# An antibody Fv against L-dopachrome isomerase

The starting design was an antibody Fv set against a patch of loops and helices on L-dopachrome isomerase from Desulfovibrionaceae. Every structure and binding outcome here came from computation, not experiment.

Target sequence: MPYVRVETNAQIVDENFVADLSKLTAEKVGKPEAYVMISVHGGVNMSFGGTAAPCALLTLKSLGLQAAQCKELSAVLCGFMGDKLSIPADRIYVEMDTHDREMFGWNGNTFG

Starting design: VH: QVQLVQSGAEVKKPGASVKVSCKGSGYTFTDYYIHWVRQAPGQRLEWIGEIYPASGSTYYNQKFKGRVTLTVDISASTAYMELSSLRSEDTAVYYCARARVDPFLGIWLDVWGQGTLVTVSS VL: DVVMTQSPLSLPVTPGEPASISCRSSQSLVDDYGNDVLNWYLQKPGQSPQLLIYGVSNRASGVPDRFSGSGSGTDFTLKISRVEAEDVGVYYCMQQVGLESTFGQGTKVEIK

Computed backbone of the complex, before any changes:
Amino acid sequence: MPYVRVETNAQIVDENFVADLSKLTAEKVGKPEAYVMISVHGGVNMSFGGTAAPCALLTLKSLGLQAAQCKELSAVLCGFMGDKLSIPADRIYVEMDTHDREMFGWNGNTFG
Amino acid sequence: QVQLVQSGAEVKKPGASVKVSCKGSGYTFTDYYIHWVRQAPGQRLEWIGEIYPASGSTYYNQKFKGRVTLTVDISASTAYMELSSLRSEDTAVYYCARARVDPFLGIWLDVWGQGTLVTVSS
Amino acid sequence: DVVMTQSPLSLPVTPGEPASISCRSSQSLVDDYGNDVLNWYLQKPGQSPQLLIYGVSNRASGVPDRFSGSGSGTDFTLKISRVEAEDVGVYYCMQQVGLESTFGQGTKVEIK
Repeated sequence: MPYVRVETNAQIVDENFVADLSKLTAEKVGKPEAYVMISVHGGVNMSFGGTAAPCALLTLKSLGLQAAQCKELSAVLCGFMGDKLSIPADRIYVEMDTHDREMFGWNGNTFG
Repeated sequence: QVQLVQSGAEVKKPGASVKVSCKGSGYTFTDYYIHWVRQAPGQRLEWIGEIYPASGSTYYNQKFKGRVTLTVDISASTAYMELSSLRSEDTAVYYCARARVDPFLGIWLDVWGQGTLVTVSS
Repeated sequence: DVVMTQSPLSLPVTPGEPASISCRSSQSLVDDYGNDVLNWYLQKPGQSPQLLIYGVSNRASGVPDRFSGSGSGTDFTLKISRVEAEDVGVYYCMQQVGLESTFGQGTKVEIK
């Protein structure tokens, strides 16, 4: 893990969106891209501030993610969404979490 | 047999650039990172950077950022390291290595190329 | 930067005798997954480096069982239970907890 999920009402037509987000996530979280998972959900029925103008929710999860990293990660992810989809940063939520190793699994096991 | 075969020795003048190739065989080239490491005469190993052939993603040692470029040609199963603005202290043997990556065990360089001597002299 | 310090830097040995090489890191090598990530390489005279030990204690394919690795946190050890003539060369420890990797200075093992 890291894992990034994107939910947006914008249409995602850039064939490189997932690949570019995967590279950015690896670099900015500081982990091998081989550990990175990306899922993208465009065209979602969403609103923000009572309107259906372009908006997004990004969820980033990574083992050992520190609160000190989160300000930069939020800025970087918002910048990515602005560059790729023209979504204004003030219409983007970024939710960032970590997990206990014992409660996160991979390859049929946990890291605890 | 997993192998990495590098291009031959190079002699360059200060200010020039060098491009070293690293051809992988005996495995699926896009499944593994390629790392680059150098060793100046009598010195320790020094990590230069990495490239993930599946995506072209790179990460560089900050010491070399701005002067090094890592690329791949997937159809040729070949990685390249280009180092620009060469200086005499860039004289070294340059190695490519295949990296294994496992969340339980970390990252390790399991197969190394034979090395490419780059000599920078006036 | 994670600084890796090896001791001793020169290790003359008699064939058949044990040898022990220490590697200390300036910060913990426990990654976000809870694993100590420390590797050992051997560079024989005139050759490229070769992997000996990965993930602290796992022998690479073809490495004899006289080689063993141990340690945790910041202190790691490579042991050779009975040194043979082909074991001469420079031994390097290596870490890559994050995206950047660093090597120790090397320990030159030679027959006295």

With each chain numbered sequentially, heavy Val101, Pro103, Phe104 and Ile107 of CDR-H3 covered a hydrophobic surface made by target Pro32, Tyr35, Trp106 and Phe111. CDR-H1 and CDR-H2 met target Lys23, Glu27, Glu33 and Ala34. In CDR-L1, light Asp32 paired with target Lys31 and light Tyr33 reached target Met1, while light Leu99 of CDR-L3 lay over target Gly30 and Lys31. This was the first reference, the design to beat.

## Design 1

Methionine went in place of heavy Ser55, and tyrosine in place of light Asp32. The serine had hydrogen-bonded to target Lys23 and Glu33, and the aspartate had formed a salt bridge with target Lys31. With both changes, predicted binding weakened sharply. No reliable pose emerged, and although both removed small polar side chains, neither could be blamed individually.

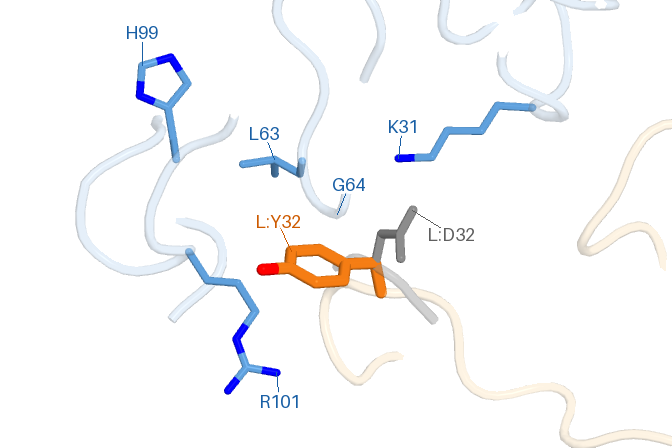
Tyrosine (orange) in place of light Asp32 (gray), with target residues including Lys31, Leu63, Gly64 and Arg101 in blue. The close-ups each come from a single predicted structure, whose polar contacts are dashed; the description keeps to bonds found in a majority of the models.

## Design 2

Histidine went in place of light Asp32, which, besides its salt bridge, had touched target Leu63 and Gly64 and made a backbone hydrogen bond to target Arg101. What this did was lower the predicted affinity a great deal. The pose was uncertain, but losing a negative charge near two basic residues was a plausible cause.

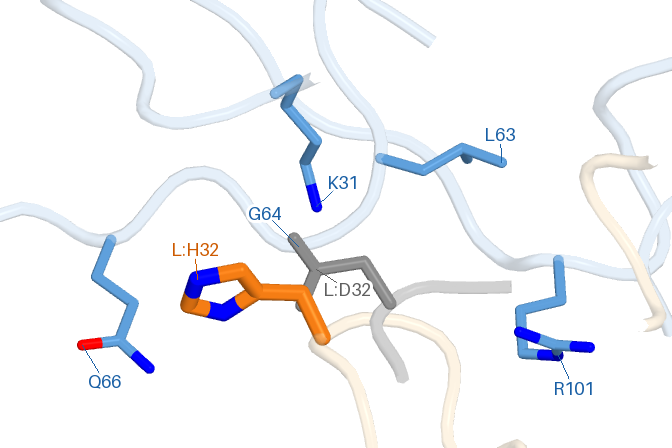
Histidine in place of light Asp32, near target Lys31, Leu63, Gly64, Gln66 and Arg101.

## Design 3

Histidine went in place of heavy Tyr52, which had leaned against target Glu33 from CDR-H2. The Fv was predicted to bind about as tightly as the reference, and the change was not kept. Histidine made no lasting contact, and heavy Tyr33 and Ser55 lost hydrogen bonds to target Glu33. New contacts from heavy Val101 to target Ala34 and heavy Asp102 to target Trp106 may have compensated.

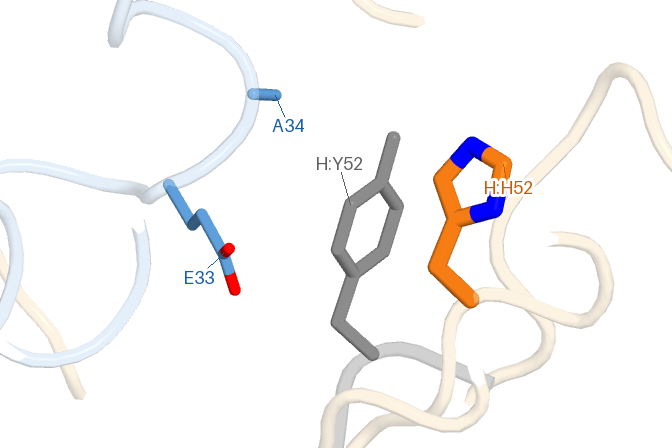
Histidine in place of heavy Tyr52, beside target Glu33 and Ala34.

## Design 4

Phenylalanine went in place of light Asp32, the partner of target Lys31. The computed verdict was weaker binding, and the complex could not be placed with confidence. Tyrosine, histidine and phenylalanine had now all accompanied losses here, suggesting that bulk, missing charge or both were costly.

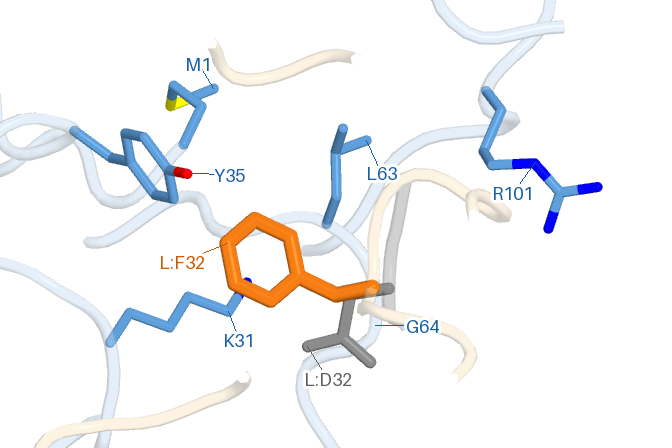
Phenylalanine in place of light Asp32, near target Lys31, Leu63, Gly64 and Arg101.

## Design 5

Asparagine went in place of light Tyr33, which had hydrogen-bonded to the backbone of target Met1 and rested against target Tyr35, Leu63 and Phe111. With asparagine, predicted binding improved, and this became the reference.

The smaller residue touched target Met1 and Phe111. Heavy Val101, Asp102 and Pro103 gained contacts with target Ala34, Trp106 and Met1, respectively, while heavy Tyr33 and Ser55 lost hydrogen bonds to target Glu33. Removing the ring perhaps let CDR-H3 settle closer, though similar shifts had brought no gain in design 3.

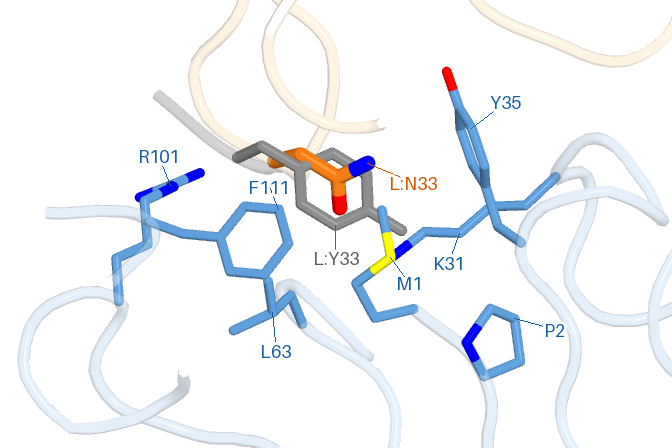
Asparagine in place of light Tyr33, near target Met1, Tyr35, Leu63 and Phe111.

## Design 6

Lysine went in place of light Asn33, which had touched target Met1 and Phe111, and serine in place of light Leu99, which had covered target Glu27, Gly30 and Lys31. The effect was a steep fall in predicted affinity, with no dependable pose. Repulsion from target Lys31 and Arg101 or the loss of leucine's nonpolar surface could have been responsible.

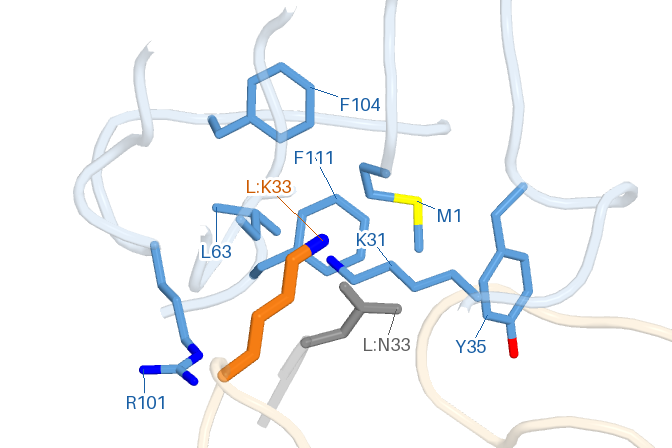
Lysine in place of light Asn33, laid onto the earlier design's pose near target Met1, Lys31, Arg101 and Phe111.

## Design 7

Leucine went in place of heavy Pro103, which had sat among target Met1, Tyr35, Trp106 and Phe111. This Fv was predicted to bind more tightly and became the reference. Leucine kept the aromatic neighbours, although neither it nor light Asn33 now packed against target Met1. A larger, more flexible side chain may have fitted the rings better, but the contacts alone did not explain the gain.

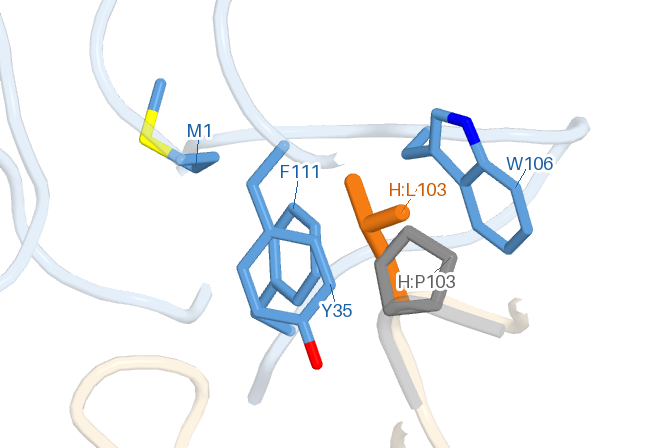
Leucine in place of heavy Pro103, among target Met1, Tyr35, Trp106 and Phe111.

## Design 8

Glutamate went in place of light Gly34 in CDR-L1, and arginine in place of light Gln96 in CDR-L3. The old residues had only grazed target Arg101 and Pro32, respectively. The prediction came out better, and both changes joined the reference.

Arginine now lay against target Pro32, while glutamate still only brushed target Arg101. Light Asp31 gained a backbone hydrogen bond to that residue. Meanwhile, light Asp32 lost its salt bridge and its contact with target Leu63, and light Asn33 lost a hydrogen bond to the target Met1 backbone. Better packing or longer-range charge attraction may have outweighed those losses, but neither change was tested alone.

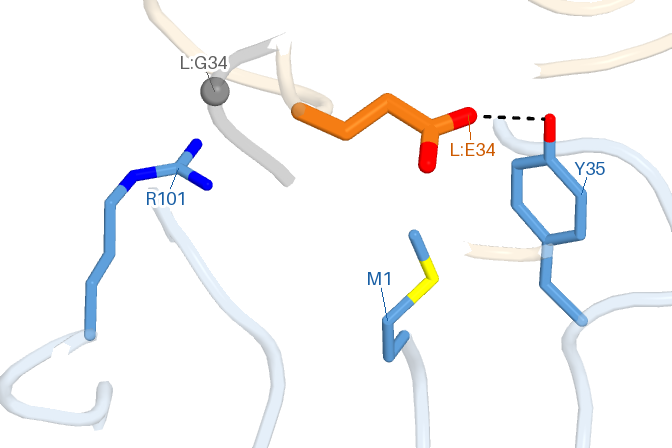
Glutamate in place of light Gly34, with target Met1, Tyr35 and Arg101.

## Design 9

Phenylalanine went in place of heavy Leu103, and serine in place of heavy Gly106. In the reference, the leucine had contacted target Met1, Tyr35, Trp106 and Phe111, and the glycine had skimmed target Tyr35. With this pair, modelled binding weakened greatly, and no trustworthy pose remained. Either added bulk or lost glycine flexibility might have disturbed CDR-H3.

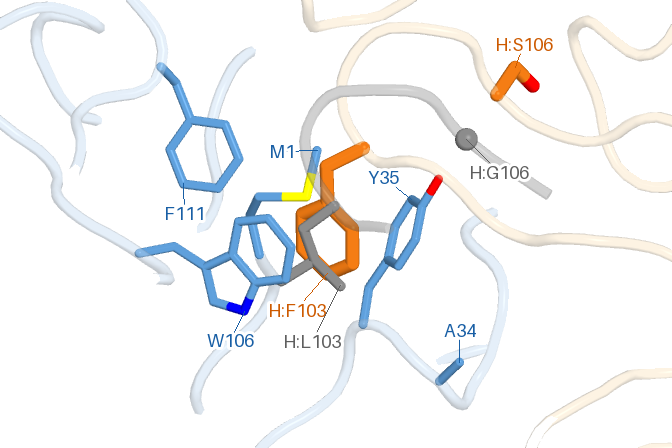
Phenylalanine in place of heavy Leu103 and serine in place of heavy Gly106, near target Tyr35, Trp106 and Phe111.

## Design 10

Tyrosine went in place of light Gly98, a CDR-L3 residue just within reach of target Gly30 and Pro32. This lowered the expected affinity substantially. The ring made no firmer contact, though light Asp32 regained its salt bridge and its contact with target Leu63, and light Asn33 met target Phe111. Those gains did not explain the result; possibly the loop needed glycine's backbone freedom.

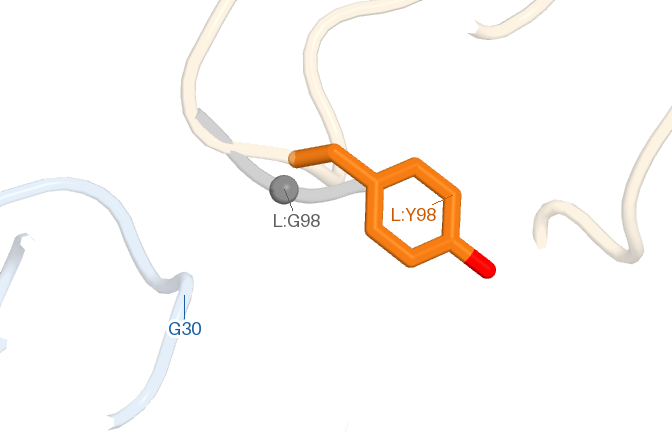
Tyrosine in place of light Gly98, beside target Gly30.

## Design 11

Aspartate went in place of light Asn33, by now only in glancing contact with target Met1, Lys31, Leu63 and Arg101. The design was predicted to bind much like the reference, which stayed. Aspartate formed a salt bridge with target Lys31, but light Asp31 lost its backbone hydrogen bond to target Arg101, perhaps an even trade.

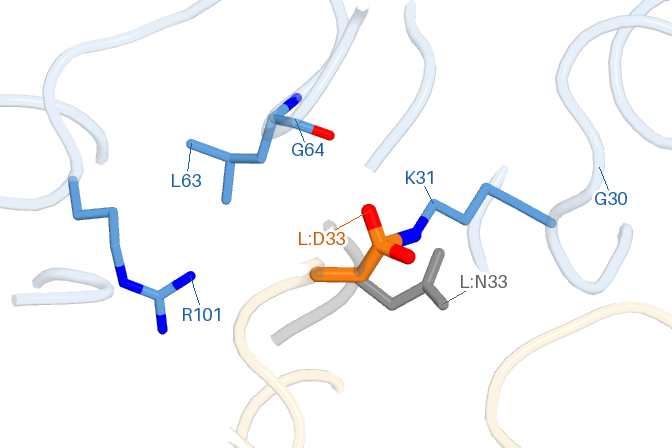
Aspartate in place of light Asn33, near target Lys31, Leu63 and Arg101.

## Design 12

Aspartate went in place of light Leu99, which had lain across target Glu27, Gly30 and Lys31. The computed call was far worse. Aspartate found no stable partner, and heavy Tyr59 parted from target Glu27, although light Glu34 gained a salt bridge to target Arg101. A short acid probably both sacrificed nonpolar packing and repelled target Glu27.

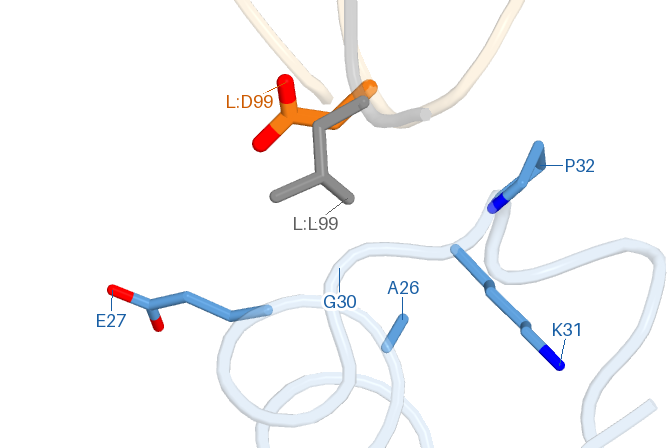
Aspartate in place of light Leu99, near target Glu27, Gly30 and Lys31.

## Design 13

Arginine went in place of heavy Ile107, which had pressed against target Pro32 and Tyr35, and glutamine in place of light Asn33, a loose neighbour of target Met1, Lys31, Leu63 and Arg101. With the two together, predicted binding fell steeply and the pose became uncertain. Putting a charge on a hydrophobic surface was a plausible cause, though the glutamine could not be ruled out.

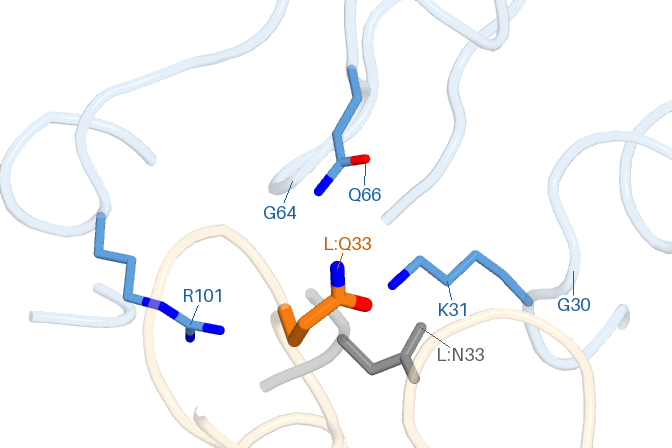
Glutamine in place of light Asn33, near target Lys31, Gly64 and Arg101.

## Design 14

Phenylalanine alone went in place of heavy Leu103, which had nestled among target Met1, Tyr35, Trp106 and Phe111. It left predicted affinity about unchanged, so leucine stayed. The ring kept those partners and added target Ala34, while light Asp31 lost its backbone hydrogen bond to target Arg101. By inference, the loss in design 9 came from serine at heavy 106, alone or in combination with the ring.

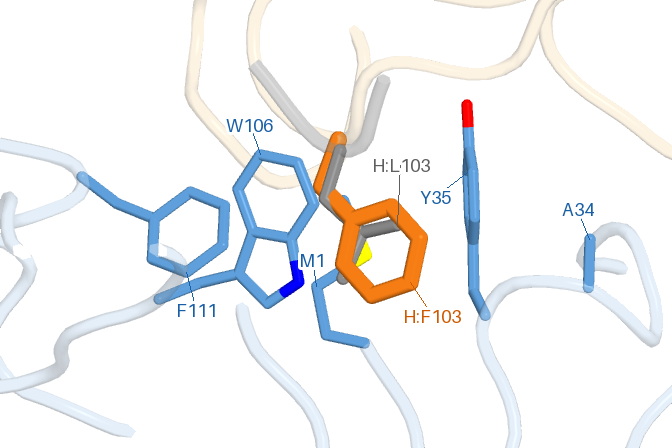
Phenylalanine in place of heavy Leu103, among target Met1, Ala34, Tyr35, Trp106 and Phe111.

## Design 15

Glycine went in place of heavy Ile107, removing the side chain that had spanned target Pro32 and Tyr35. The Fv was predicted to bind far more loosely and had no well-defined pose. Together with design 13, this suggested a need for hydrophobic bulk here, though glycine may also have loosened the loop.

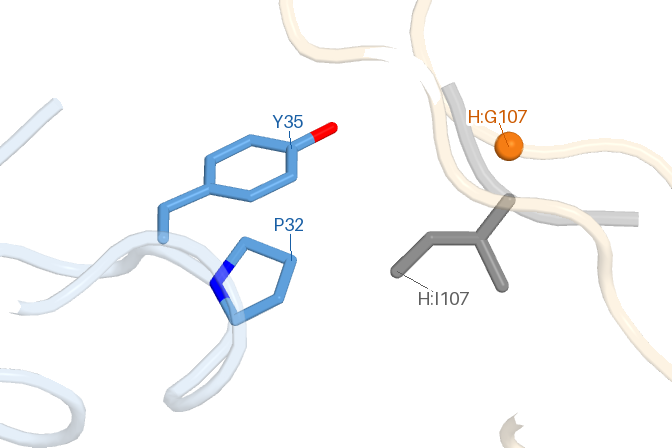
Glycine in place of heavy Ile107, beside target Pro32 and Tyr35.

## Design 16

Proline returned in place of heavy Leu103, next to target Met1 and the aromatic cluster, and arginine went in place of light Leu99, over target Glu27, Gly30 and Lys31. The modelled verdict was much weaker binding.

Proline kept the same partners. Arginine touched target Ala26, Gly30 and Lys31, hydrogen-bonding to the backbone of the last, but heavy Tyr59 lost target Glu27 and light Asp31 lost its bond to target Arg101. Reversing design 7 probably contributed, leaving arginine's share unclear.

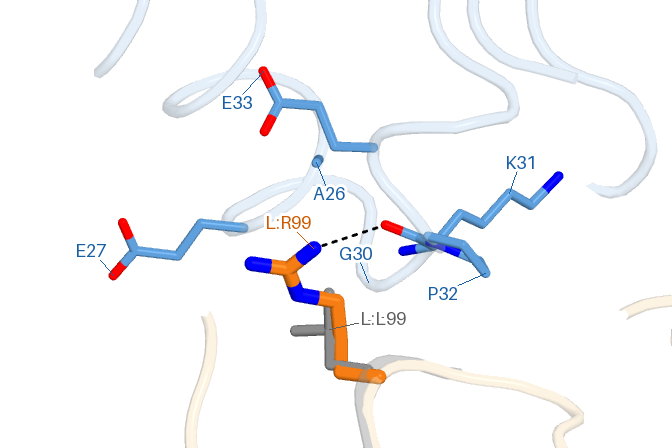
Arginine in place of light Leu99, near target Ala26, Glu27, Gly30 and Lys31.

## Design 17

Proline again went in place of heavy Leu103 at the target's aromatic cluster, now with leucine in place of light Gly98, which had grazed target Gly30 and Pro32. The pair cut predicted affinity heavily. Both positions kept their neighbours, but heavy Tyr59 lost contact with target Glu27. Designs 7 and 10 suggested that either change could have hurt.

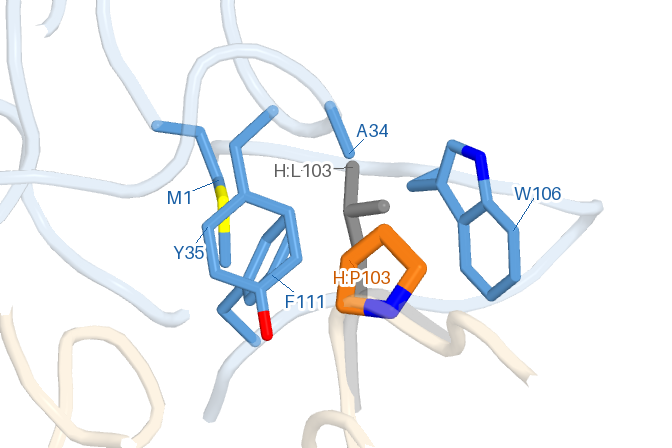
Proline in place of heavy Leu103, among target Met1, Ala34, Tyr35, Trp106 and Phe111.

## What this target wants from a binder

Design 8 was the best overall, with a confidently modelled interface and far better predicted binding than the start. It carried leucine in place of heavy Pro103, asparagine in place of light Tyr33, glutamate in place of light Gly34 and arginine in place of light Gln96.

Final design: VH: QVQLVQSGAEVKKPGASVKVSCKGSGYTFTDYYIHWVRQAPGQRLEWIGEIYPASGSTYYNQKFKGRVTLTVDISASTAYMELSSLRSEDTAVYYCARARVDLFLGIWLDVWGQGTLVTVSS VL: DVVMTQSPLSLPVTPGEPASISCRSSQSLVDDNENDVLNWYLQKPGQSPQLLIYGVSNRASGVPDRFSGSGSGTDFTLKISRVEAEDVGVYYCMQRVGLESTFGQGTKVEIK

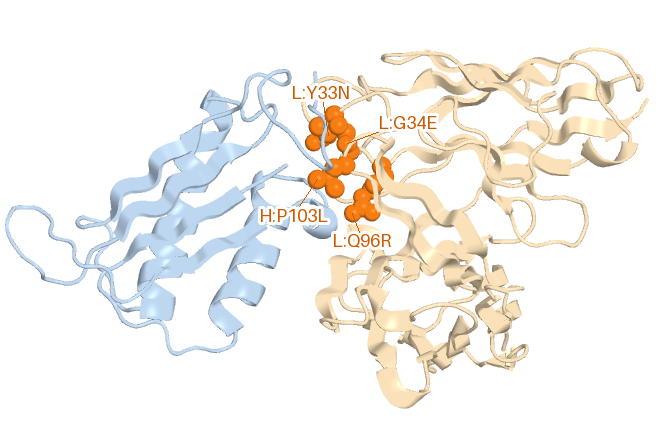
The final complex, with the target pale blue, the binder pale orange and the side chains that differ from the start as orange spheres.

The predictions favored a hydrophobic CDR-H3, with heavy Val101, Leu103, Phe104 and Ile107 covering target Pro32, Tyr35, Trp106 and Phe111. At heavy 103, leucine and phenylalanine served about equally, and leucine beat proline. Alongside, light Leu99 covered target Glu27, Gly30 and Lys31, and the long side chain of light Arg96, introduced together with light Glu34, reached target Pro32. Hydrogen bonds ran around the edge, from heavy Ser57 to target Glu33, heavy Thr58 to target Lys23 and light Asp31 to target Arg101, while heavy Tyr59 rested on target Glu27. At light 33, the preference was for a small polar side chain, asparagine or aspartate.

The predictions argued against rings at light 32, at least in the starting design, and against shrinking or charging heavy Ile107 or light Leu99. They also favored keeping glycine at light 98 and, less certainly, heavy 106, however little those residues touched the target. New salt bridges were not enough to improve predicted binding; the favored binder kept its nonpolar contacts intact.